# A helical minibinder against a gammaproteobacterial acylphosphatase

The binder covered a surface of acylphosphatase, from Gammaproteobacteria, formed by a loop, the arginine-rich helix that follows it and a stretch near the C-terminus.

Target sequence: MFLTVLKSRKIVVSGKVQGVYYRASTREVARQLGLTGWVKNMSNGDVEAITCGESADLDALQKWMQTGPDGASVTALQASEVEMQAFSDFSIIR

Starting binder, 87 residues: SLEARVARLAARRREAKYLVEFLLVKIEDFLIALKQREAAGEGGMTEEERKELRRMVRQLVKAMENLAKEERLLRRAEAELAAAQGQ

The predicted pose of the binder on its target:
Amino acid sequence: MFLTVLKSRKIVVSGKVQGVYYRASTREVARQLGLTGWVKNMSNGDVEAITCGESADLDALQKWMQTGPDGASVTALQASEVEMQAFSDFSIIR
Amino acid sequence: SLEARVARLAARRREAKYLVEFLLVKIEDFLIALKQREAAGEGGMTEEERKELRRMVRQLVKAMENLAKEERLLRRAEAELAAAQGQ
């Protein structure tokens, strides 16, 4: 029986976050943290992720996302807990 | 064992898939960056950038061929395991 509590979090970042390999870097960090979900470019220039895992791992990903990879310039980050969603991996939506 | 072989091939296939996805997104972000530069009036694709794009496309083709190979190996191993378990 599982003893861990999984949560799902929506994270949206704004700034110079598209065209700087942000999605690929986000997946790699999420994969190393054991998180599942997805990340995508939004039509307004933002990057959105829905991710599932333990609160500590979600916090670690969110903290990394405030900076992102070299070349990114994050000007805003918004996060909210959302209804639990199950995923088999962490994917990039193109 | 058959189970161990399936597990090893599944891991190899997963790695091959990640590389294909990485290269696709890398090419997409490369093109997005060029589009942003053109929209800002800062020029089009240089010869060096054209060469880099061709290199990334060649890498993608090779990664896709490798993924297809890994998928065939995994499917065969899974079929062998299923046959052994069905007896």

The binder's first helix made the contacts. Its Y18 and F22 lay against the target helix, V25 against the C-terminal stretch, and K26 and I32 against the loop, while E21, E28 and D29 paired with target arginines.

All structures and binding outcomes here were computed, not measured. Each design added replacements to the working design, the best binder up to that point, and was compared with it.

## V25E+F30A

V25E+F30A was predicted to weaken binding greatly. Binder V25 had rested on target I92 and R94, and F30 had grazed target Y21, but the variant had no reliable placement. Putting a charge against the hydrophobic I92 may have been costly, although the lost ring could also have mattered.

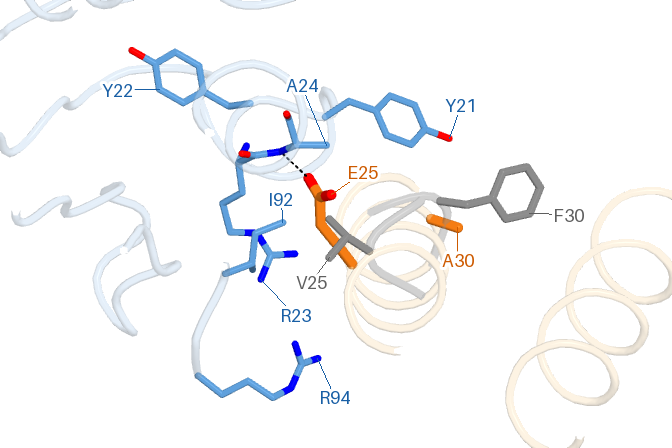
V25E+F30A near target Y21, I92 and R94, with old side chains in gray, new ones in orange and target residues in blue. In every panel, a dashed line is a polar contact in that particular model; the text follows the consensus of the predictions, so the two can differ.

## F22Y+K26D

F22Y+K26D ranked far lower, and its binding arrangement was uncertain. Binder F22 had packed against target A24, and K26 against target Y21. Tyrosine adds a hydroxyl beside a nonpolar patch, and aspartate lacks lysine's long hydrocarbon stem, so either could have spoiled the fit.

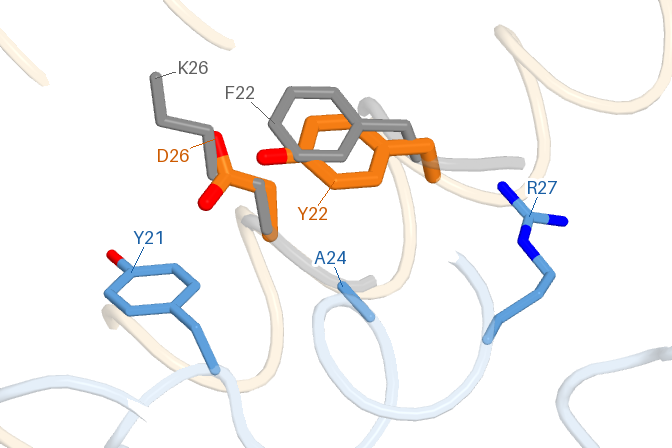
F22Y+K26D beside target Y21, A24 and R27.

## F22L+K26L

F22L+K26L was a predicted gain and became the working design. Binder L22 only brushed target A24, where phenylalanine had packed, while L26 kept the contact with target Y21. Leucine can cover an aromatic ring without bringing a charge along, a plausible benefit, but the two replacements were not tested separately.

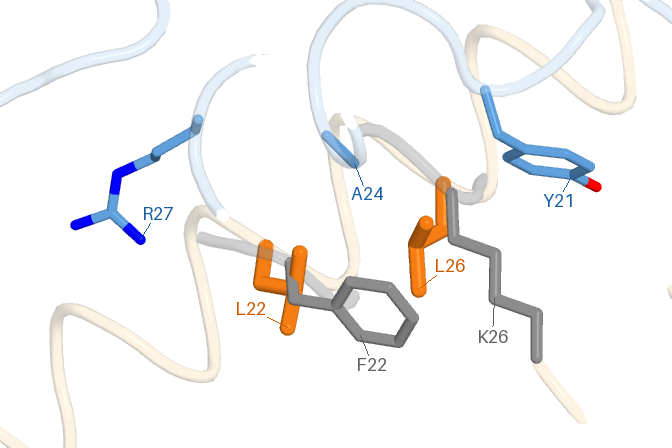
F22L+K26L with target Y21, A24 and R27.

## V25A

With V25A, the binder was predicted to bind more tightly, and the replacement was carried forward. Alanine kept valine's contact with target I92, gave up the one with R94 and gained a backbone hydrogen bond with target R23.

Further along the helix, binder E15 and K17 formed salt bridges with target R31 and D89, respectively, and binder Y18 gained a backbone hydrogen bond with target R27. The smaller side chain probably let the whole helix settle closer.

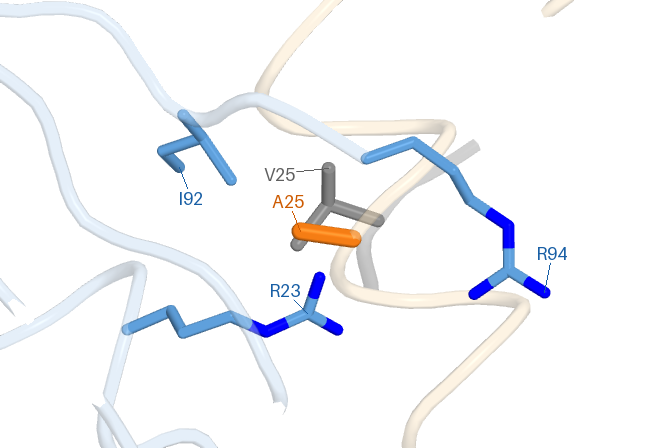
V25A among target R23, I92 and R94.

## L26K+E71D

L26K+E71D ranked lower. The restored lysine at binder position 26 still lay against target Y21, and position 71, in the second helix, had no lasting target contact in either form. The contacts did not explain the loss, though it agreed with a preference for leucine beside that ring.

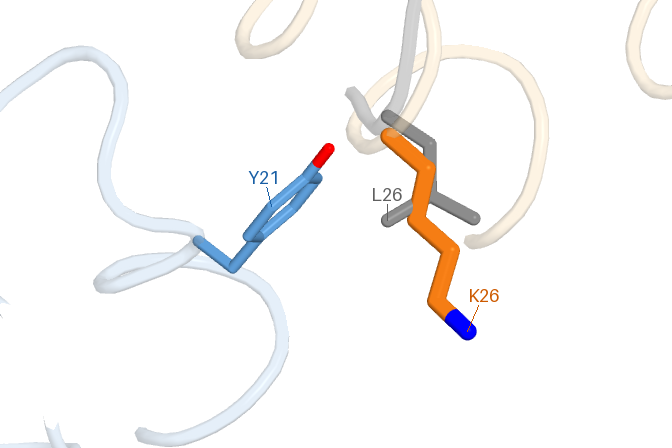
L26K next to target Y21.

## E21I+I32L

A large loss was predicted for E21I+I32L. Binder E21 had formed a salt bridge with target R27, packed on S91 and hydrogen-bonded to the I92 backbone, whereas isoleucine merely packed on I92. Binder L32 preserved the contacts with target Q18 and G19.

Binder K17 also lost target D89, and binder Y18 lost its hydrogen bond with target R27 and its packing on R31. Removing the carboxylate seemed the likelier cause, though it was not isolated here.

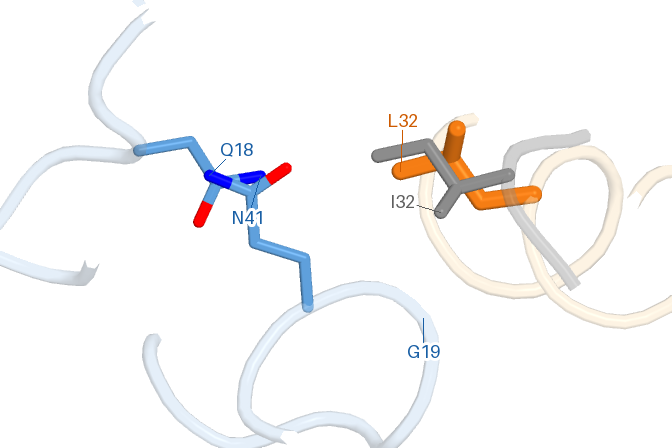
I32L near target Q18, G19 and N41.

## A25G

A25G was predicted to be very harmful. Binder A25 had packed on target I92 and made a backbone hydrogen bond with R23; with glycine, no convincing complex emerged. Glycine removes the methyl group and tends to destabilize helices, which suggested a lower limit to useful size here.

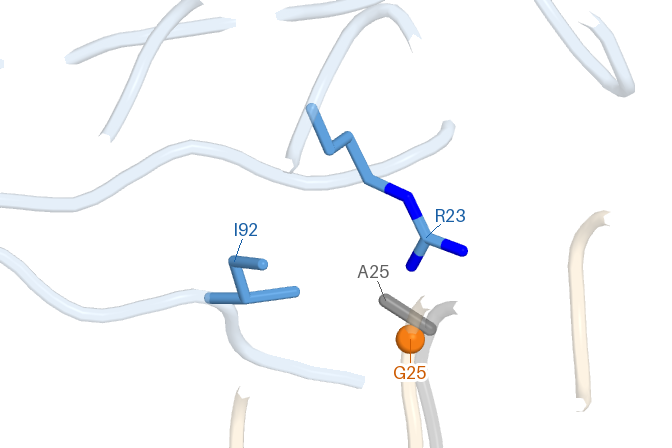
A25G beside target R23 and I92.

## A25W+L26F

A25W+L26F ranked much lower and could not be placed with confidence. Tryptophan probably did not fit where binder A25 had sat close to target R23 and I92. The new ring at position 26, where leucine had met target Y21, may have added to the crowding.

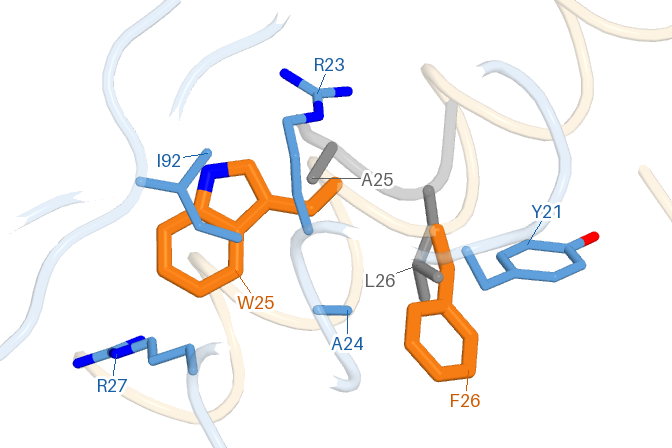
A25W+L26F amid target Y21, R23, A24, R27 and I92.

## E21K

On its own, E21K was predicted to weaken binding severely, leaving no dependable model of the complex. Binder E21 had linked target R27 with S91 and the I92 backbone. Lysine would face the arginine with a like charge and cannot accept a hydrogen bond as glutamate does.

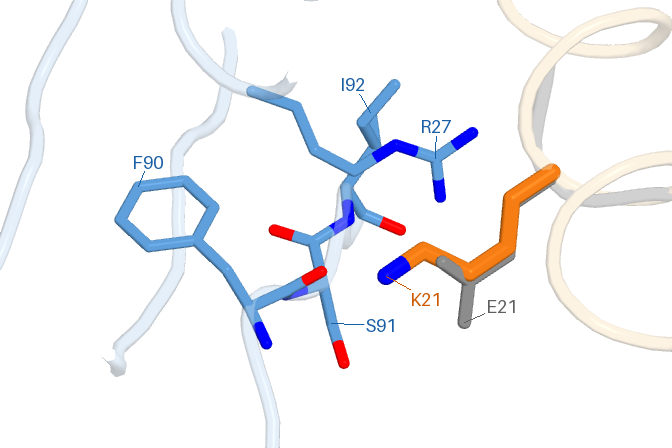
E21K laid onto the earlier design's pose, with target R27, F90, S91 and I92.

## D29E

D29E brought a large predicted loss. Binder D29 had packed on target G19 and Y21, hydrogen-bonded to the Y21 backbone and paired with R23. Glutamate kept all of this and added hydrogen bonds to target N41 and the backbones of G19 and V20.

However, binder K17 lost target D89, and binder E21 lost target S91 and I92. The longer side chain may have shifted the helix, improving local bonding at the expense of the C-terminal stretch.

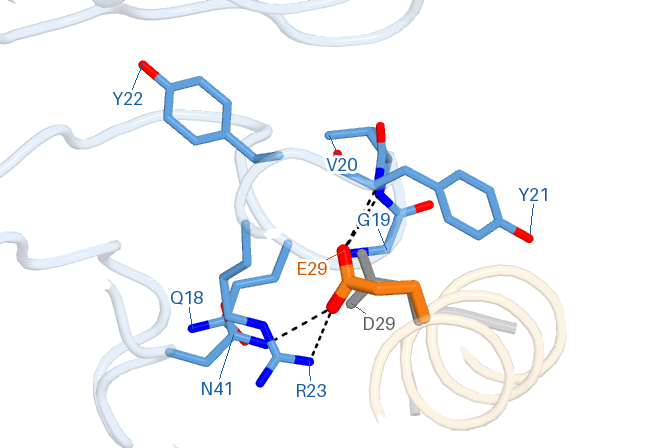
D29E with target G19, V20, Y21, R23 and N41.

## E15Q

The E15Q design was predicted to bind more weakly. Binder E15 had made a salt bridge with target R31, which glutamine only skimmed, and the bridge from binder K17 to target D89 disappeared too. Since the two side chains are similar in size, the charge probably helped hold this end of the helix.

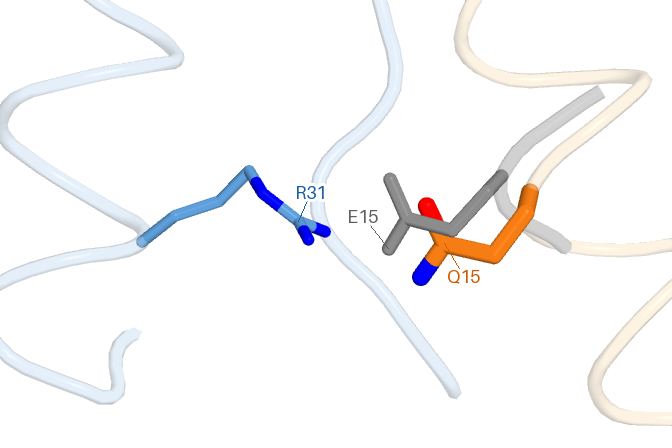
E15Q opposite target R31.

## L22Y+A25N

L22Y+A25N ranked far below the working design, with no trustworthy binding arrangement. Binder L22 had lightly touched target A24 and R27, and A25 had nestled against target R23 and I92. Both replacements added bulk and polarity, and asparagine is also a poor helix former, so either could have been responsible.

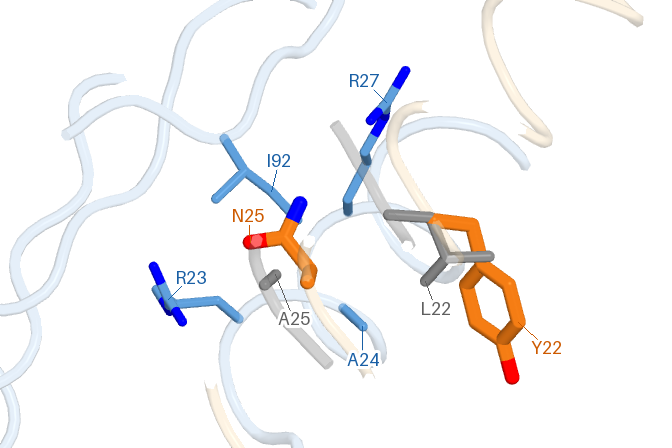
L22Y+A25N near target R23, A24, R27 and I92.

## E15H+Q36I

E15H+Q36I was predicted to be strongly harmful. Histidine at binder position 15 lost the bridge to target R31 and found no stable partner. Binder Q36 had grazed target K16 and Q18, and isoleucine grazed only Q18.

Binder K17 again parted from target D89, and binder E21 from target S91 and I92. This resembled E15Q, but the larger loss could not be assigned to either replacement.

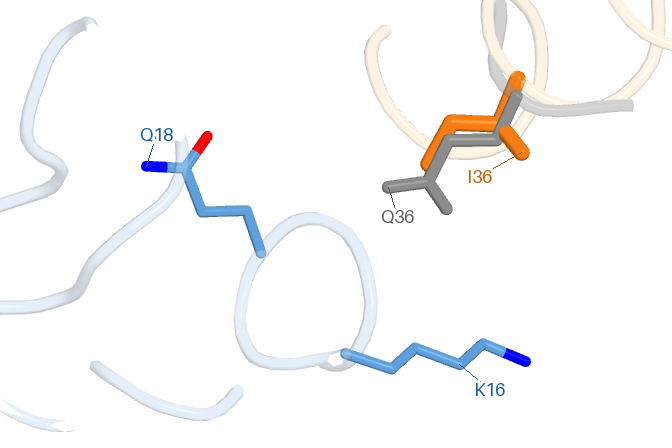
Q36I beside target K16 and Q18.

## E21K+D29E

Combining E21K+D29E gave a steep predicted loss and no credible placement. The replacements altered the binder acids that had paired with target R27 and R23. Each had ranked far lower alone, and nothing suggested that one compensated for the other.

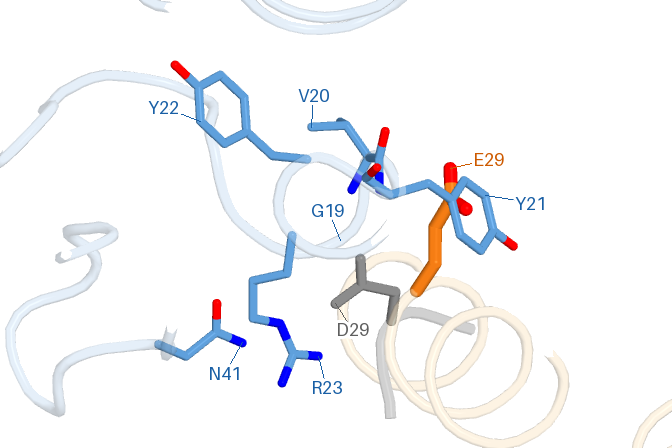
D29E in the variant laid onto the earlier design's pose, with target G19, Y21, R23 and N41.

## V20A+E65K

V20A+E65K was predicted to strengthen binding and became the working design. Neither binder position, 20 in the first helix or 65 in the second, touched the target consistently before or after, so their contacts offered no explanation. Alanine's preference for helices or a changed charge balance may have steadied the binder itself.

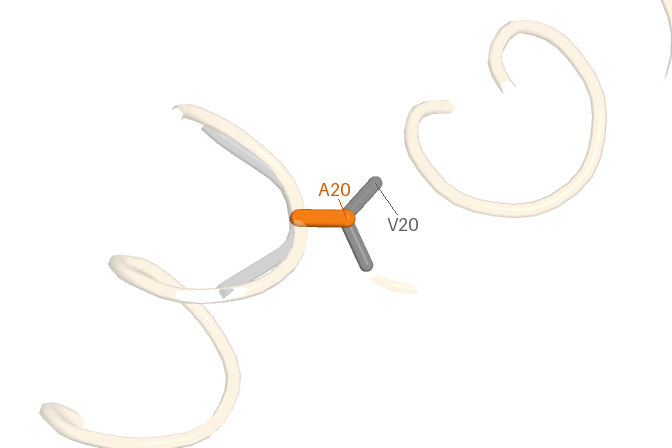
V20A, with no target residue close enough to be drawn.

## L26F+E28D

L26F+E28D ranked lower. Binder F26 packed on target A24 as well as Y21, and binder L22 now packed on A24 too. D28 kept glutamate's salt bridges with target R23 and R94 and added packing on R94.

Binder A25, however, lost its backbone hydrogen bond with target R23. The larger ring or the shorter acid may have nudged the helix out of its close fit.

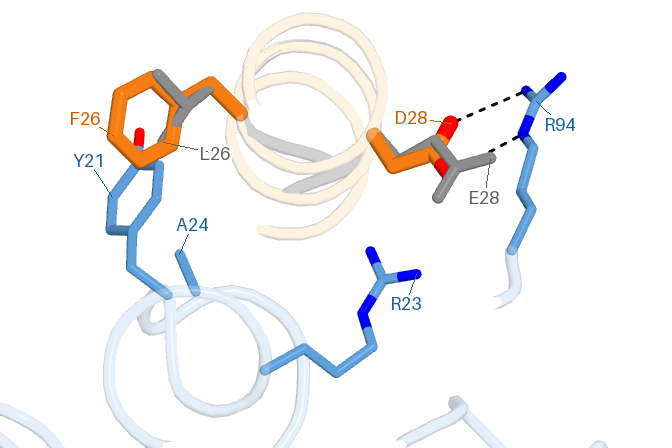
L26F+E28D with target Y21, R23, A24 and R94.

## R14Y+L22E

R14Y+L22E was predicted to bind much more weakly. Binder Y14 packed on target D89, which arginine had only brushed, while binder Y18 lost its own packing there and E15 lost its bridge to target R31. Binder E22 kept a faint contact with target R27, without a salt bridge, and lost leucine's touch on A24. The new tyrosine may have displaced Y18, or the acid may have been ill suited beside A24.

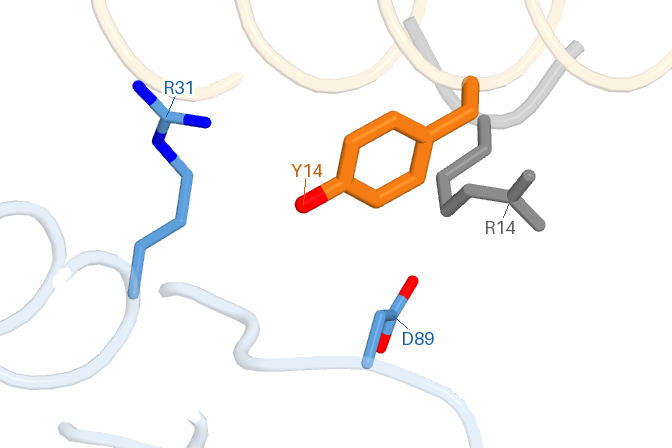
R14Y near target R31 and D89.

## E21S+E28Q

For E21S+E28Q the predicted loss was large, and the binder's position was unresolved. Binder E21 had engaged target R27, S91 and I92, while E28 had bridged target R23 and R94. Short serine and neutral glutamine can form hydrogen bonds but not salt bridges, so the arginines probably lacked suitable partners.

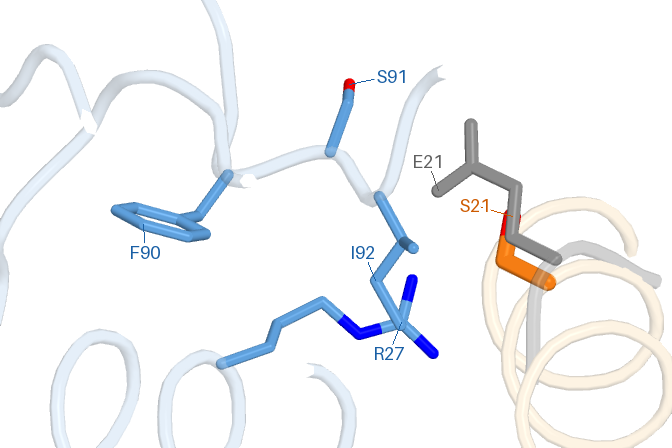
E21S in the variant laid onto the earlier design's pose, with target R27, F90, S91 and I92.

## The final design

The best design overall carried V20A+F22L+V25A+K26L+E65K. It ranked far higher than the starting binder, and its interface was predicted with confidence.

Final sequence: SLEARVARLAARRREAKYLAELLLALIEDFLIALKQREAAGEGGMTEEERKELRRMVRQLVKAMKNLAKEERLLRRAEAELAAAQGQ

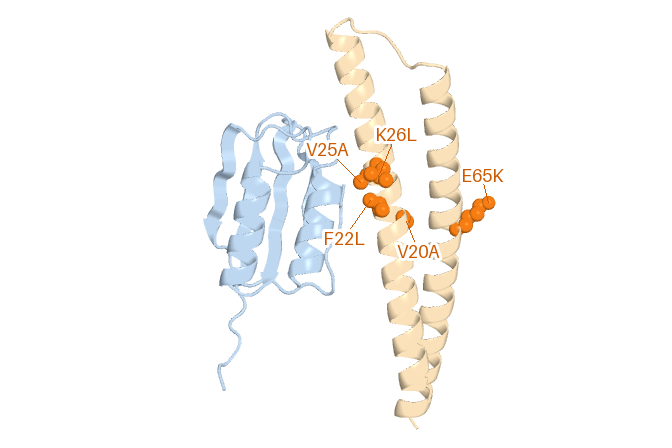
The whole final complex, with the target in pale blue, the binder in pale orange and side chains that differ from the start as orange spheres.

## What the target wants from a binder

The predictions favored a helix with acids spaced to meet the target's arginines: binder E15 for R31, E21 for R27, E28 for R23 and R94, and D29 for R23. E21 and D29 also bonded to the target backbone. Single replacements argued against neutralizing position 15, reversing the charge at 21 or lengthening 29. The evidence for E28 came only from paired replacements.

Between these acids, the models preferred a compact nonpolar face. Alanine suited binder position 25, against target I92, better than valine or glycine, and designs with bulky or polar residues there ranked far lower. Leucines at 22 and 26, near target A24 and Y21, were favored as a pair.

At one end of the modelled interface, binder Y18 lay on target R27, R31 and D89, and binder K17 engaged target D89 and S91. At the other, binder I32 covered target Q18 and G19. These positions were never varied alone, so their ideal side chains remained open. Overall, the predictions favored keeping the whole helix seated and avoiding replacements that added local contacts while loosening those elsewhere.